Antibody Fv designs against a Nocardia single-stranded DNA-binding protein

The target was the single-stranded DNA-binding protein from Nocardia: MQTSQVKGFIIGEVNLGFTPKGLAYCHFPVAFSQSVKNKNTDEWEKTKNVVLNATAWGDLAEFIGEKFEKFTEIELSGIVYEDTYTGNDGEERKSLKIDVRTVSGPLPKRGGGSSNGGWDV

The starting Fv, numbered sequentially along each chain, was: VH: EVQLLESGGGLVQPGGSLRLSCAASGFLLDLLNLMWVRQAPGKGLEWVSGIIGDDSFKVYADSVKGRFTISRDNSKNTLYLQMNSLRAEDTAVYYCAYAYSSKSKDIIIVIWGQGTMVTVSS VL: DIQMTQSPSTLSASVGDRVTITCRASQSVYSELAWYQQKPGKAPKLLIYKASTLQSGVPSRFSGSGSGTEFTLTISSLQPDDFATYYCQQDYIFITFGQGTKVEIK

Predicted starting complex, target first:
Amino acid sequence: MQTSQVKGFIIGEVNLGFTPKGLAYCHFPVAFSQSVKNKNTDEWEKTKNVVLNATAWGDLAEFIGEKFEKFTEIELSGIVYEDTYTGNDGEERKSLKIDVRTVSGPLPKRGGGSSNGGWDV
Amino acid sequence: EVQLLESGGGLVQPGGSLRLSCAASGFLLDLLNLMWVRQAPGKGLEWVSGIIGDDSFKVYADSVKGRFTISRDNSKNTLYLQMNSLRAEDTAVYYCAYAYSSKSKDIIIVIWGQGTMVTVSS
Amino acid sequence: DIQMTQSPSTLSASVGDRVTITCRASQSVYSELAWYQQKPGKAPKLLIYKASTLQSGVPSRFSGSGSGTEFTLTISSLQPDDFATYYCQQDYIFITFGQGTKVEIK
């Protein structure tokens, strides 16, 4: 069994749901890119954007739905595979998916830093 | 008082370069969702580029990938778009935009600048 | 890319008419769909977000519905101020706009 480890950003809402028998699941898109240094500017540039359509099940799905939201970083591992769908134009297109096995790394921090207190009002 | 103000547009020849600026005032940029959107004369809206998170993820539309670079400068509270190898089809009004959503308050804030015109013509 | 297709491209209507504009996504965007109004020479104005939630300050004659791949913007009784171009926009995977629907007088 081969797994992939991914660190990226959740770019859409985490859609938590339950099957008729009560099994939790969630769906969310994760995006990441590879960066290379531009020799002319000596600055890092993105060279590729990759989106994985993530699915998680059971307690893991509930954990992700509770602790993660759109625009948070997430580090996860799972099985990556390709699926095919038909676009609005009738062309076949490919979708990269990941069946999530683990979530790792630091939990995302909530807001509530310097400016959010009621005392500023 | 909360505003985004674009600048740096103008007339440029094909193959040329231009840098657009978007200065925020009245708030510090929450740089989780900053973007550039353009509109060619008489045409619809086209998303160009965005920054997600603390500048760790930059995204580009296929039509500008490899030619445009989005960036920000927190010390100046300013978003940038560097445009290289400009083509006639890049002629448009360029808007910067910011979107914020608070899950706990079910609030969305969408702020658009006034736009700056870029004309690519010989 | 998620393609967004609006229908119709142009719509002629009279004051008081009920206007319906549809938007179809090439794959599910769940409820991450917004509607914008734009008048000539001005930046777009947000009307509806999360498919059906009315933005503050937007008149109640505007409403949105749908989820997944099919979405509808409805103006229950068209007013003179509503002649404009309308765009749908998804932000589930990056950002894509529909091509726009121009609502014209008559």

All structures and binding outcomes were computed, not measured.

The first candidate made heavy L32M/N33F and light Y30K. Heavy N33 lay against target F71 and light Y30 against target N15, while heavy L32 had no stable contact. It was predicted to bind far worse than the starting design, which remained the incumbent. No reliable complex emerged to show which change was responsible.

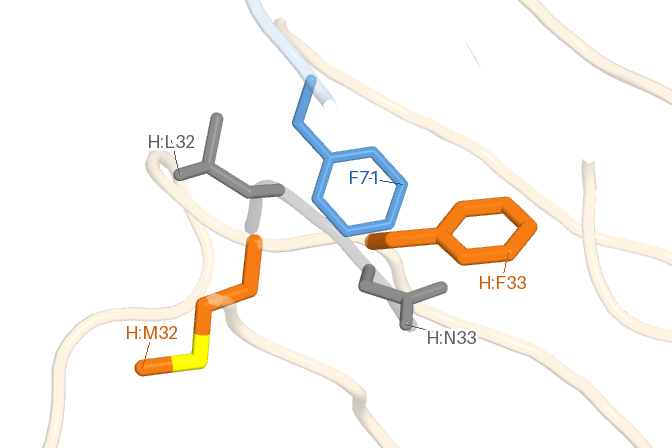
Heavy L32M/N33F overlaid on the earlier pose near target F71, with old side chains gray, new ones orange and target residues blue. Dashes in these pictures mark polar contacts in a single prediction; the description keeps to bonds found in a majority of the models.

Heavy L32A/K58I came with light I93Y. Heavy L32 made no lasting contact, heavy K58 grazed target N49, and light I93 rested on target I11, P29 and V51. Predicted binding was far worse, with no dependable pose. Tyrosine may have been too bulky and polar for that aliphatic patch.

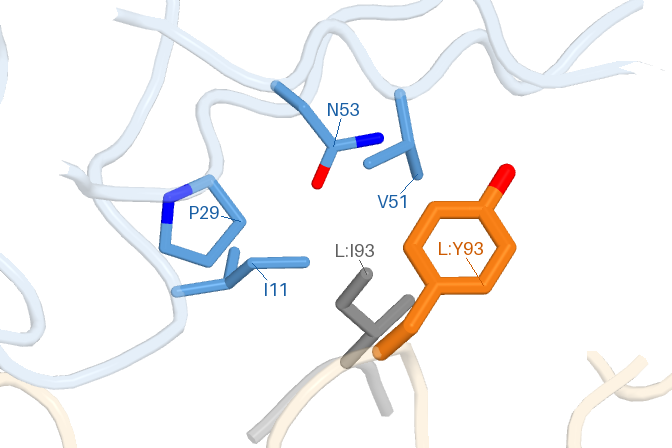
Light I93Y overlaid on the earlier pose by target I11, P29, V51 and N53.

Light E32D/I93Y and heavy K58T altered the same two contacts, along with light E32. That glutamate lay along target G12 and E13, hydrogen-bonded to the E13 backbone despite their like charges, and formed a salt bridge with target K70. This candidate was predicted to bind far worse, and its placement was uncertain. Aspartate keeps the charge but may have lacked the reach, although the tyrosine could equally have been responsible.

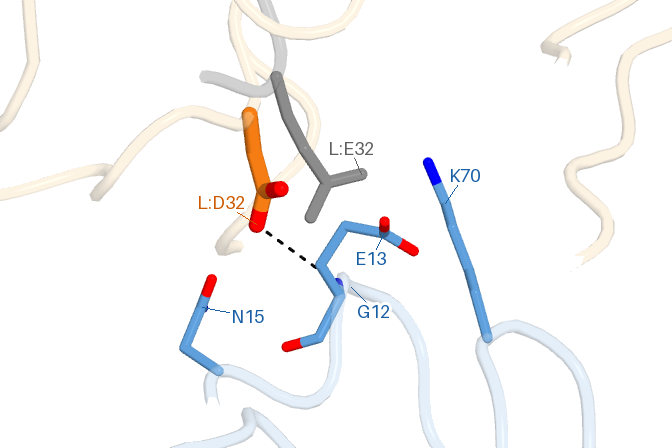
Light E32D with target G12, E13, N15 and K70.

Heavy S56I/V59Q replaced a serine lying against target F9 and a valine at the fringe of target N49. The model predicted far worse binding and found no convincing arrangement. A branched isoleucine might have crowded target F9.

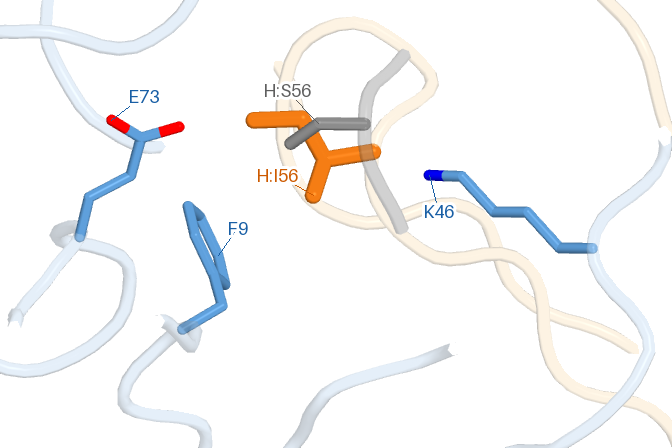
Heavy S56I with target F9, K46 and E73.

Heavy F57Y and light Y92L changed two aromatic residues. Heavy F57 covered target F9, A31, F32, S33 and N49, and light Y92 sat on target G12 and P29. The pair was predicted to bind far worse, without a trustworthy complex. The added hydroxyl may have been costly to bury, or leucine may have been a poor substitute for a flat ring over glycine and proline.

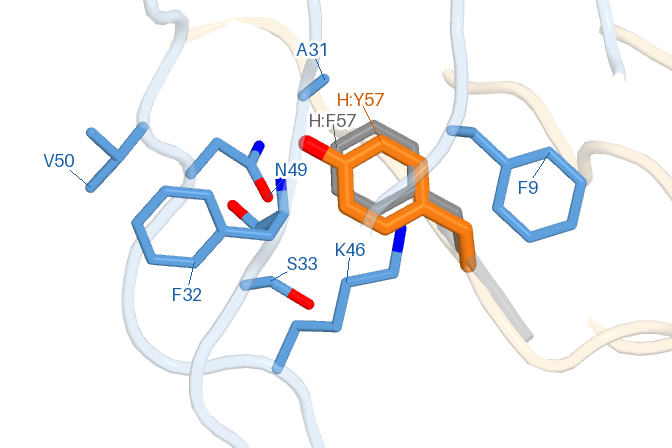
Heavy F57Y overlaid on the earlier pose among target F9, A31, F32, S33, K46 and N49.

Heavy N33M/K58Y and light Y92N changed residues touching target F71, the edge of N49, and G12 and P29, respectively. Binding was predicted to be far worse. The pose was unresolved, but loss of the light Y92 ring was again a plausible cause.

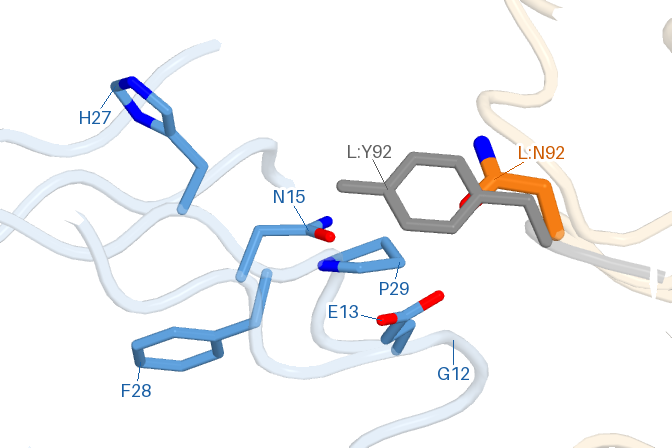
Light Y92N near target G12, E13, H27 and P29.

Heavy G53L/K58R accompanied light I93S. The glycine had no regular partner, the lysine skimmed target N49, and the isoleucine covered target I11, P29 and V51. A far worse binder was predicted, with no settled position. Serine would probably have left that patch poorly covered, and replacing glycine may have strained the heavy loop.

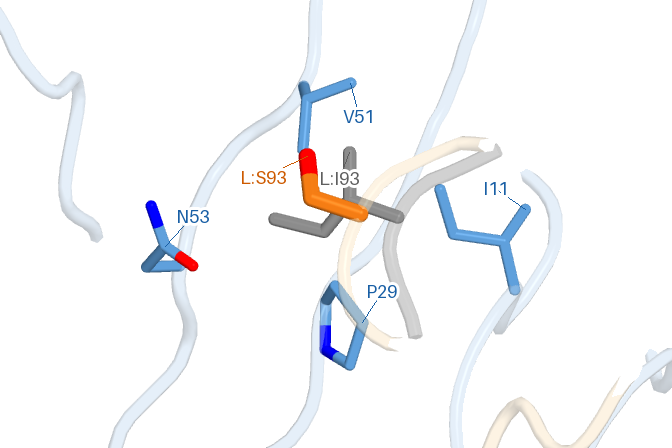
Light I93S overlaid on the earlier pose by target I11, P29, V51 and N53.

In heavy L32Y/N33M/K58M, the old leucine had no persistent contact, the asparagine met target F71, and the lysine brushed target N49. This candidate was predicted to bind better, and all three changes passed into the new incumbent. The pose shifted, yet each position kept much the same contacts, so these did not explain the gain. Methionine plausibly suited the target F71 ring, though heavy N33M had also appeared in a far worse candidate.

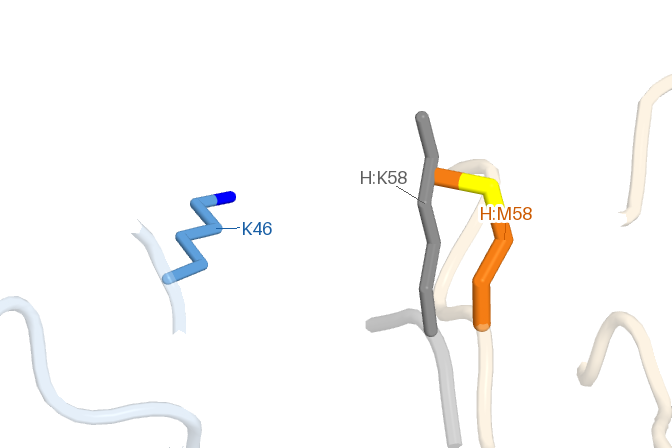
Heavy K58M beside target K46.

Heavy L31N/M33N was combined with light F94G. In the incumbent, heavy L31 touched target N116, heavy M33 met target F71, and light F94 lay over target I11, N49 and V51. Predicted binding became far worse, and no pose could be trusted. Every change removed hydrophobic surface, and losing the whole phenylalanine side chain may have mattered most.

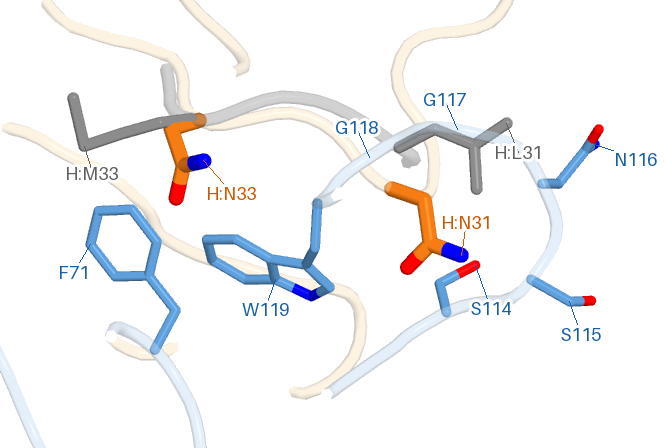
Heavy L31N/M33N overlaid on the earlier pose near target F71, N116 and W119.

Heavy K103S/I107Y came with light Y92S. Heavy K103 hydrogen-bonded to the backbone of target G65 and F68 and lay against target E69. Heavy I107 had no steady partner, and light Y92 covered target G12 and P29. The candidate was predicted to bind far worse and could not be placed reliably. Serine was probably too short to replace either the lysine's reach or the tyrosine's surface.

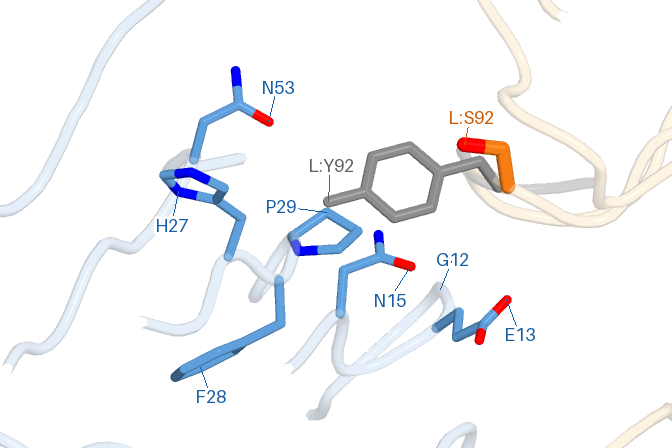
Light Y92S near target G12, E13, H27 and P29.

Heavy L31N/A99Q changed the leucine on target N116 and an alanine with no stable contact. Better binding was predicted, and both changes joined the incumbent. Heavy N31 made no lasting contact, while heavy Q99 just reached target K70 and F71. Heavy Y32 now also met target F71, and heavy V2 and F27 picked up target W119. The gain may have come from this wider coverage, and it suggested that heavy L31N alone had not caused the earlier loss.

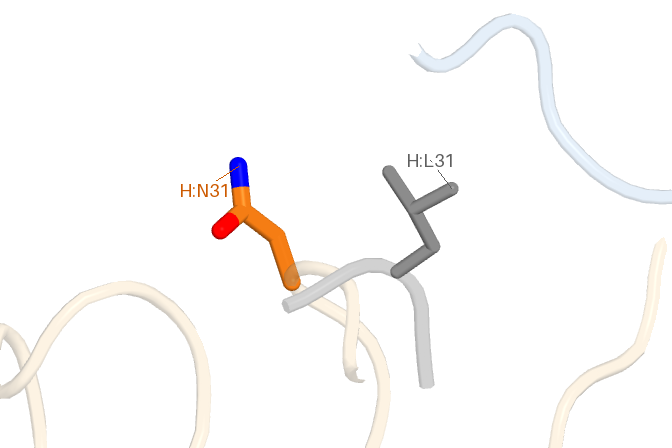
Heavy L31N, with the old binder overlaid on the new pose and no target residue close enough to draw.

Heavy S56A and light E32Q changed the serine on target F9 and the glutamate that touched target G12 and E13 and paired with K70. This candidate was predicted to bind worse. Heavy A56 still met target F9, but light Q32 kept only its packing against target E13, losing the backbone hydrogen bond and the salt bridge. Light K50 also lost its salt bridge to target E13. Removing the negative charge probably cost more than relieving the repulsion gained.

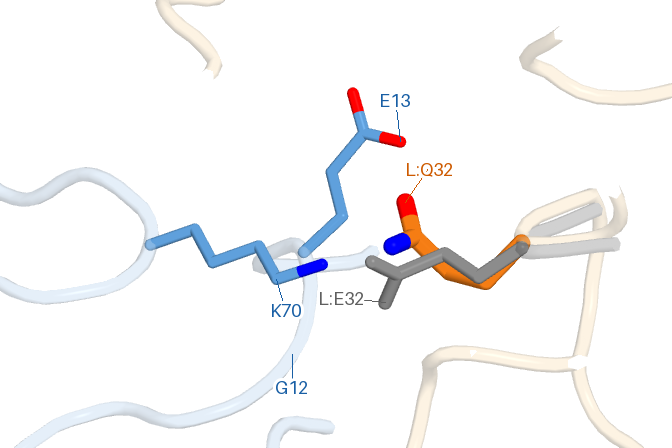
Light E32Q with target G12, E13 and K70.

Heavy Y32M/Y98W and light Y30M replaced three tyrosines. Heavy Y32 touched target F71, heavy Y98 packed against and hydrogen-bonded to target W119, and light Y30 lay on target N15 and H27. The prediction was for worse binding. Both new heavy residues merely grazed target S114, and light M30 only skimmed target N15. Heavy Y100 left target W119 and light Y92 left target G12. New contacts elsewhere, including light F94 on target A31, apparently did not make up for the lost aromatic packing.

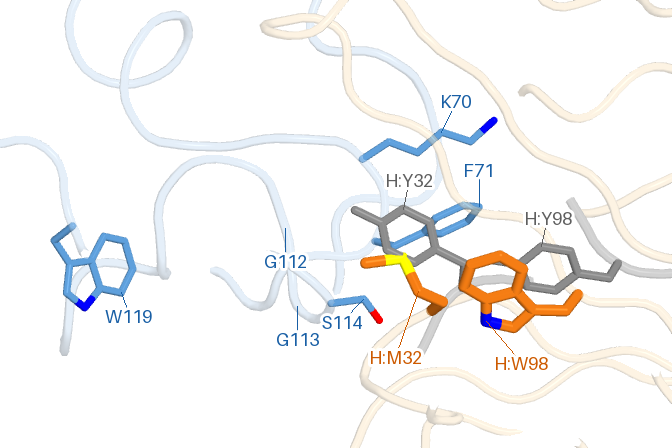
Heavy Y32M/Y98W near target K70, F71, S114 and W119.

Heavy Y98K and light E32H/Y92S altered the contact with target W119, the salt bridge to target K70 and the ring on target G12 and P29. The result was predicted to bind far worse, with no credible pose. Giving up an acid and two rings together may have weakened too many sites at once.

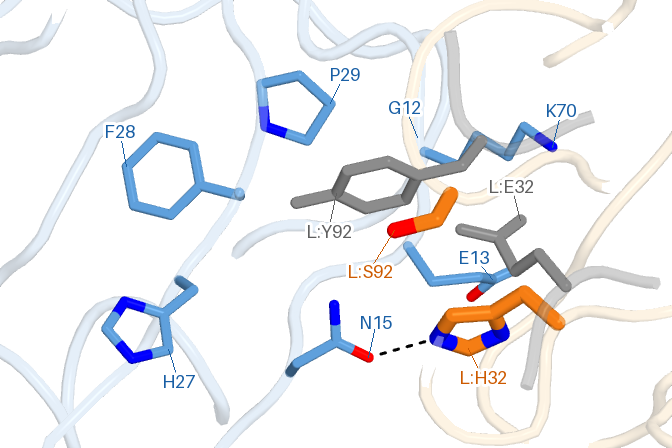
Light E32H/Y92S near target G12, E13, P29 and K70.

Heavy S56I and light Y30H/Y92L changed residues lying on target F9, on N15 and H27, and on G12 and P29, respectively. Far worse binding was predicted, and the model settled on no clear complex. Heavy S56I and light Y92L had each appeared in a far worse candidate already, so little could be learned about the histidine.

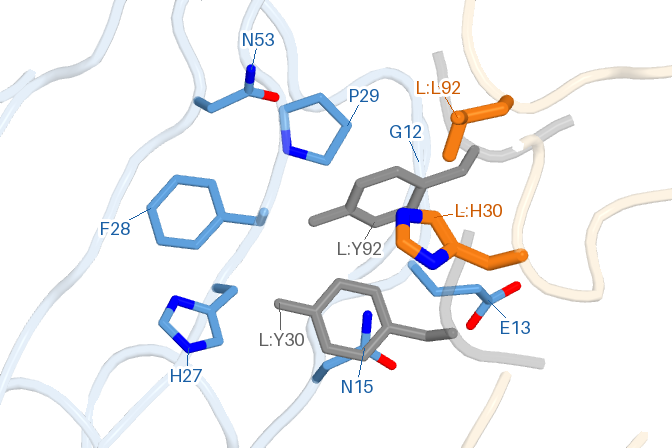
Light Y30H/Y92L near target G12, N15, H27 and P29.

Heavy L29P was paired with light D91S/I95Y. Heavy L29 brushed target N116, light D91 held target K70 through a salt bridge and a backbone hydrogen bond, and light I95 had no regular contact. This candidate was predicted to bind better and became the incumbent. Light S91 kept the backbone bond and replaced the salt bridge with a hydrogen bond, light Y95 just reached target K70 and F71, and heavy P29 had no stable contact. Heavy S101 gained target K70 and F71 and heavy K103 gained target E13, while heavy V2 and F27 left target W119 and heavy Y32 left target F71. A closer fit of the heavy CDR3 may have driven the gain, but no single change could be credited.

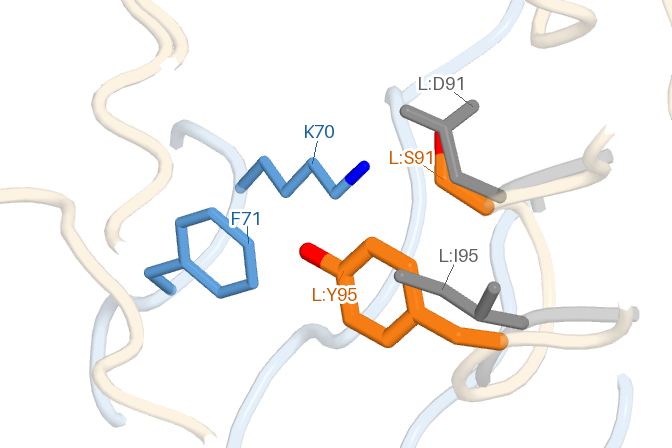
Light D91S/I95Y with target K70 and F71.

The best design carried heavy L29P/L31N/L32Y/N33M/K58M/A99Q and light D91S/I95Y. It had a confidently modelled interface and was predicted to bind far better than the start: VH: EVQLLESGGGLVQPGGSLRLSCAASGFLPDNYMLMWVRQAPGKGLEWVSGIIGDDSFMVYADSVKGRFTISRDNSKNTLYLQMNSLRAEDTAVYYCAYQYSSKSKDIIIVIWGQGTMVTVSS VL: DIQMTQSPSTLSASVGDRVTITCRASQSVYSELAWYQQKPGKAPKLLIYKASTLQSGVPSRFSGSGSGTEFTLTISSLQPDDFATYYCQQSYIFYTFGQGTKVEIK

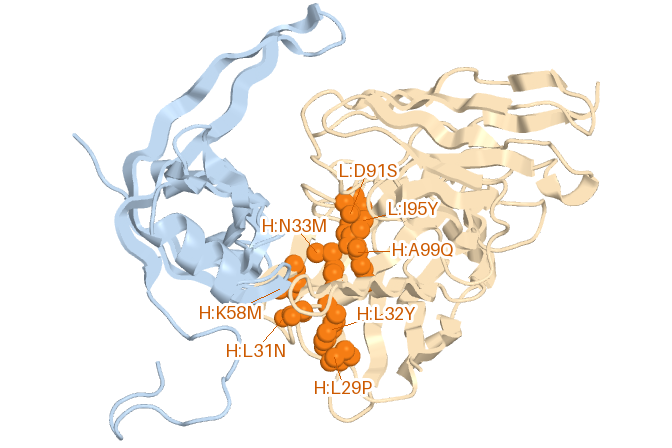
The final complex, with the target pale blue, the binder pale orange and side chains differing from the start as orange spheres.

Every candidate combined changes, so preferences at single positions remained inferences. The predictions favored hydrophobic cover for the target's strands: phenylalanine at heavy 57 over target F9, A31 and F32, and light I93 and F94 over target I11 and V51. They also favored tyrosines at light 92, on target G12 and P29, and at light 30, on target N15 and H27. Target F71 was best served by heavy M33, I52, Q99 and S101 together.

At the polar part of the site, the predictions favored glutamate at light 32 for target K70, while neutral serine sufficed at light 91. Heavy S102 and S104 hydrogen-bonded to target E69, and the long heavy K103 reached the backbone of target V14 and G65. Packing on target N116 and W119 appeared dispensable. The changes to avoid, on these predictions, were removing the light Y30, Y92 or F94 rings, making light I93 much larger or smaller, shortening or neutralizing light E32, and adding bulk at heavy S56.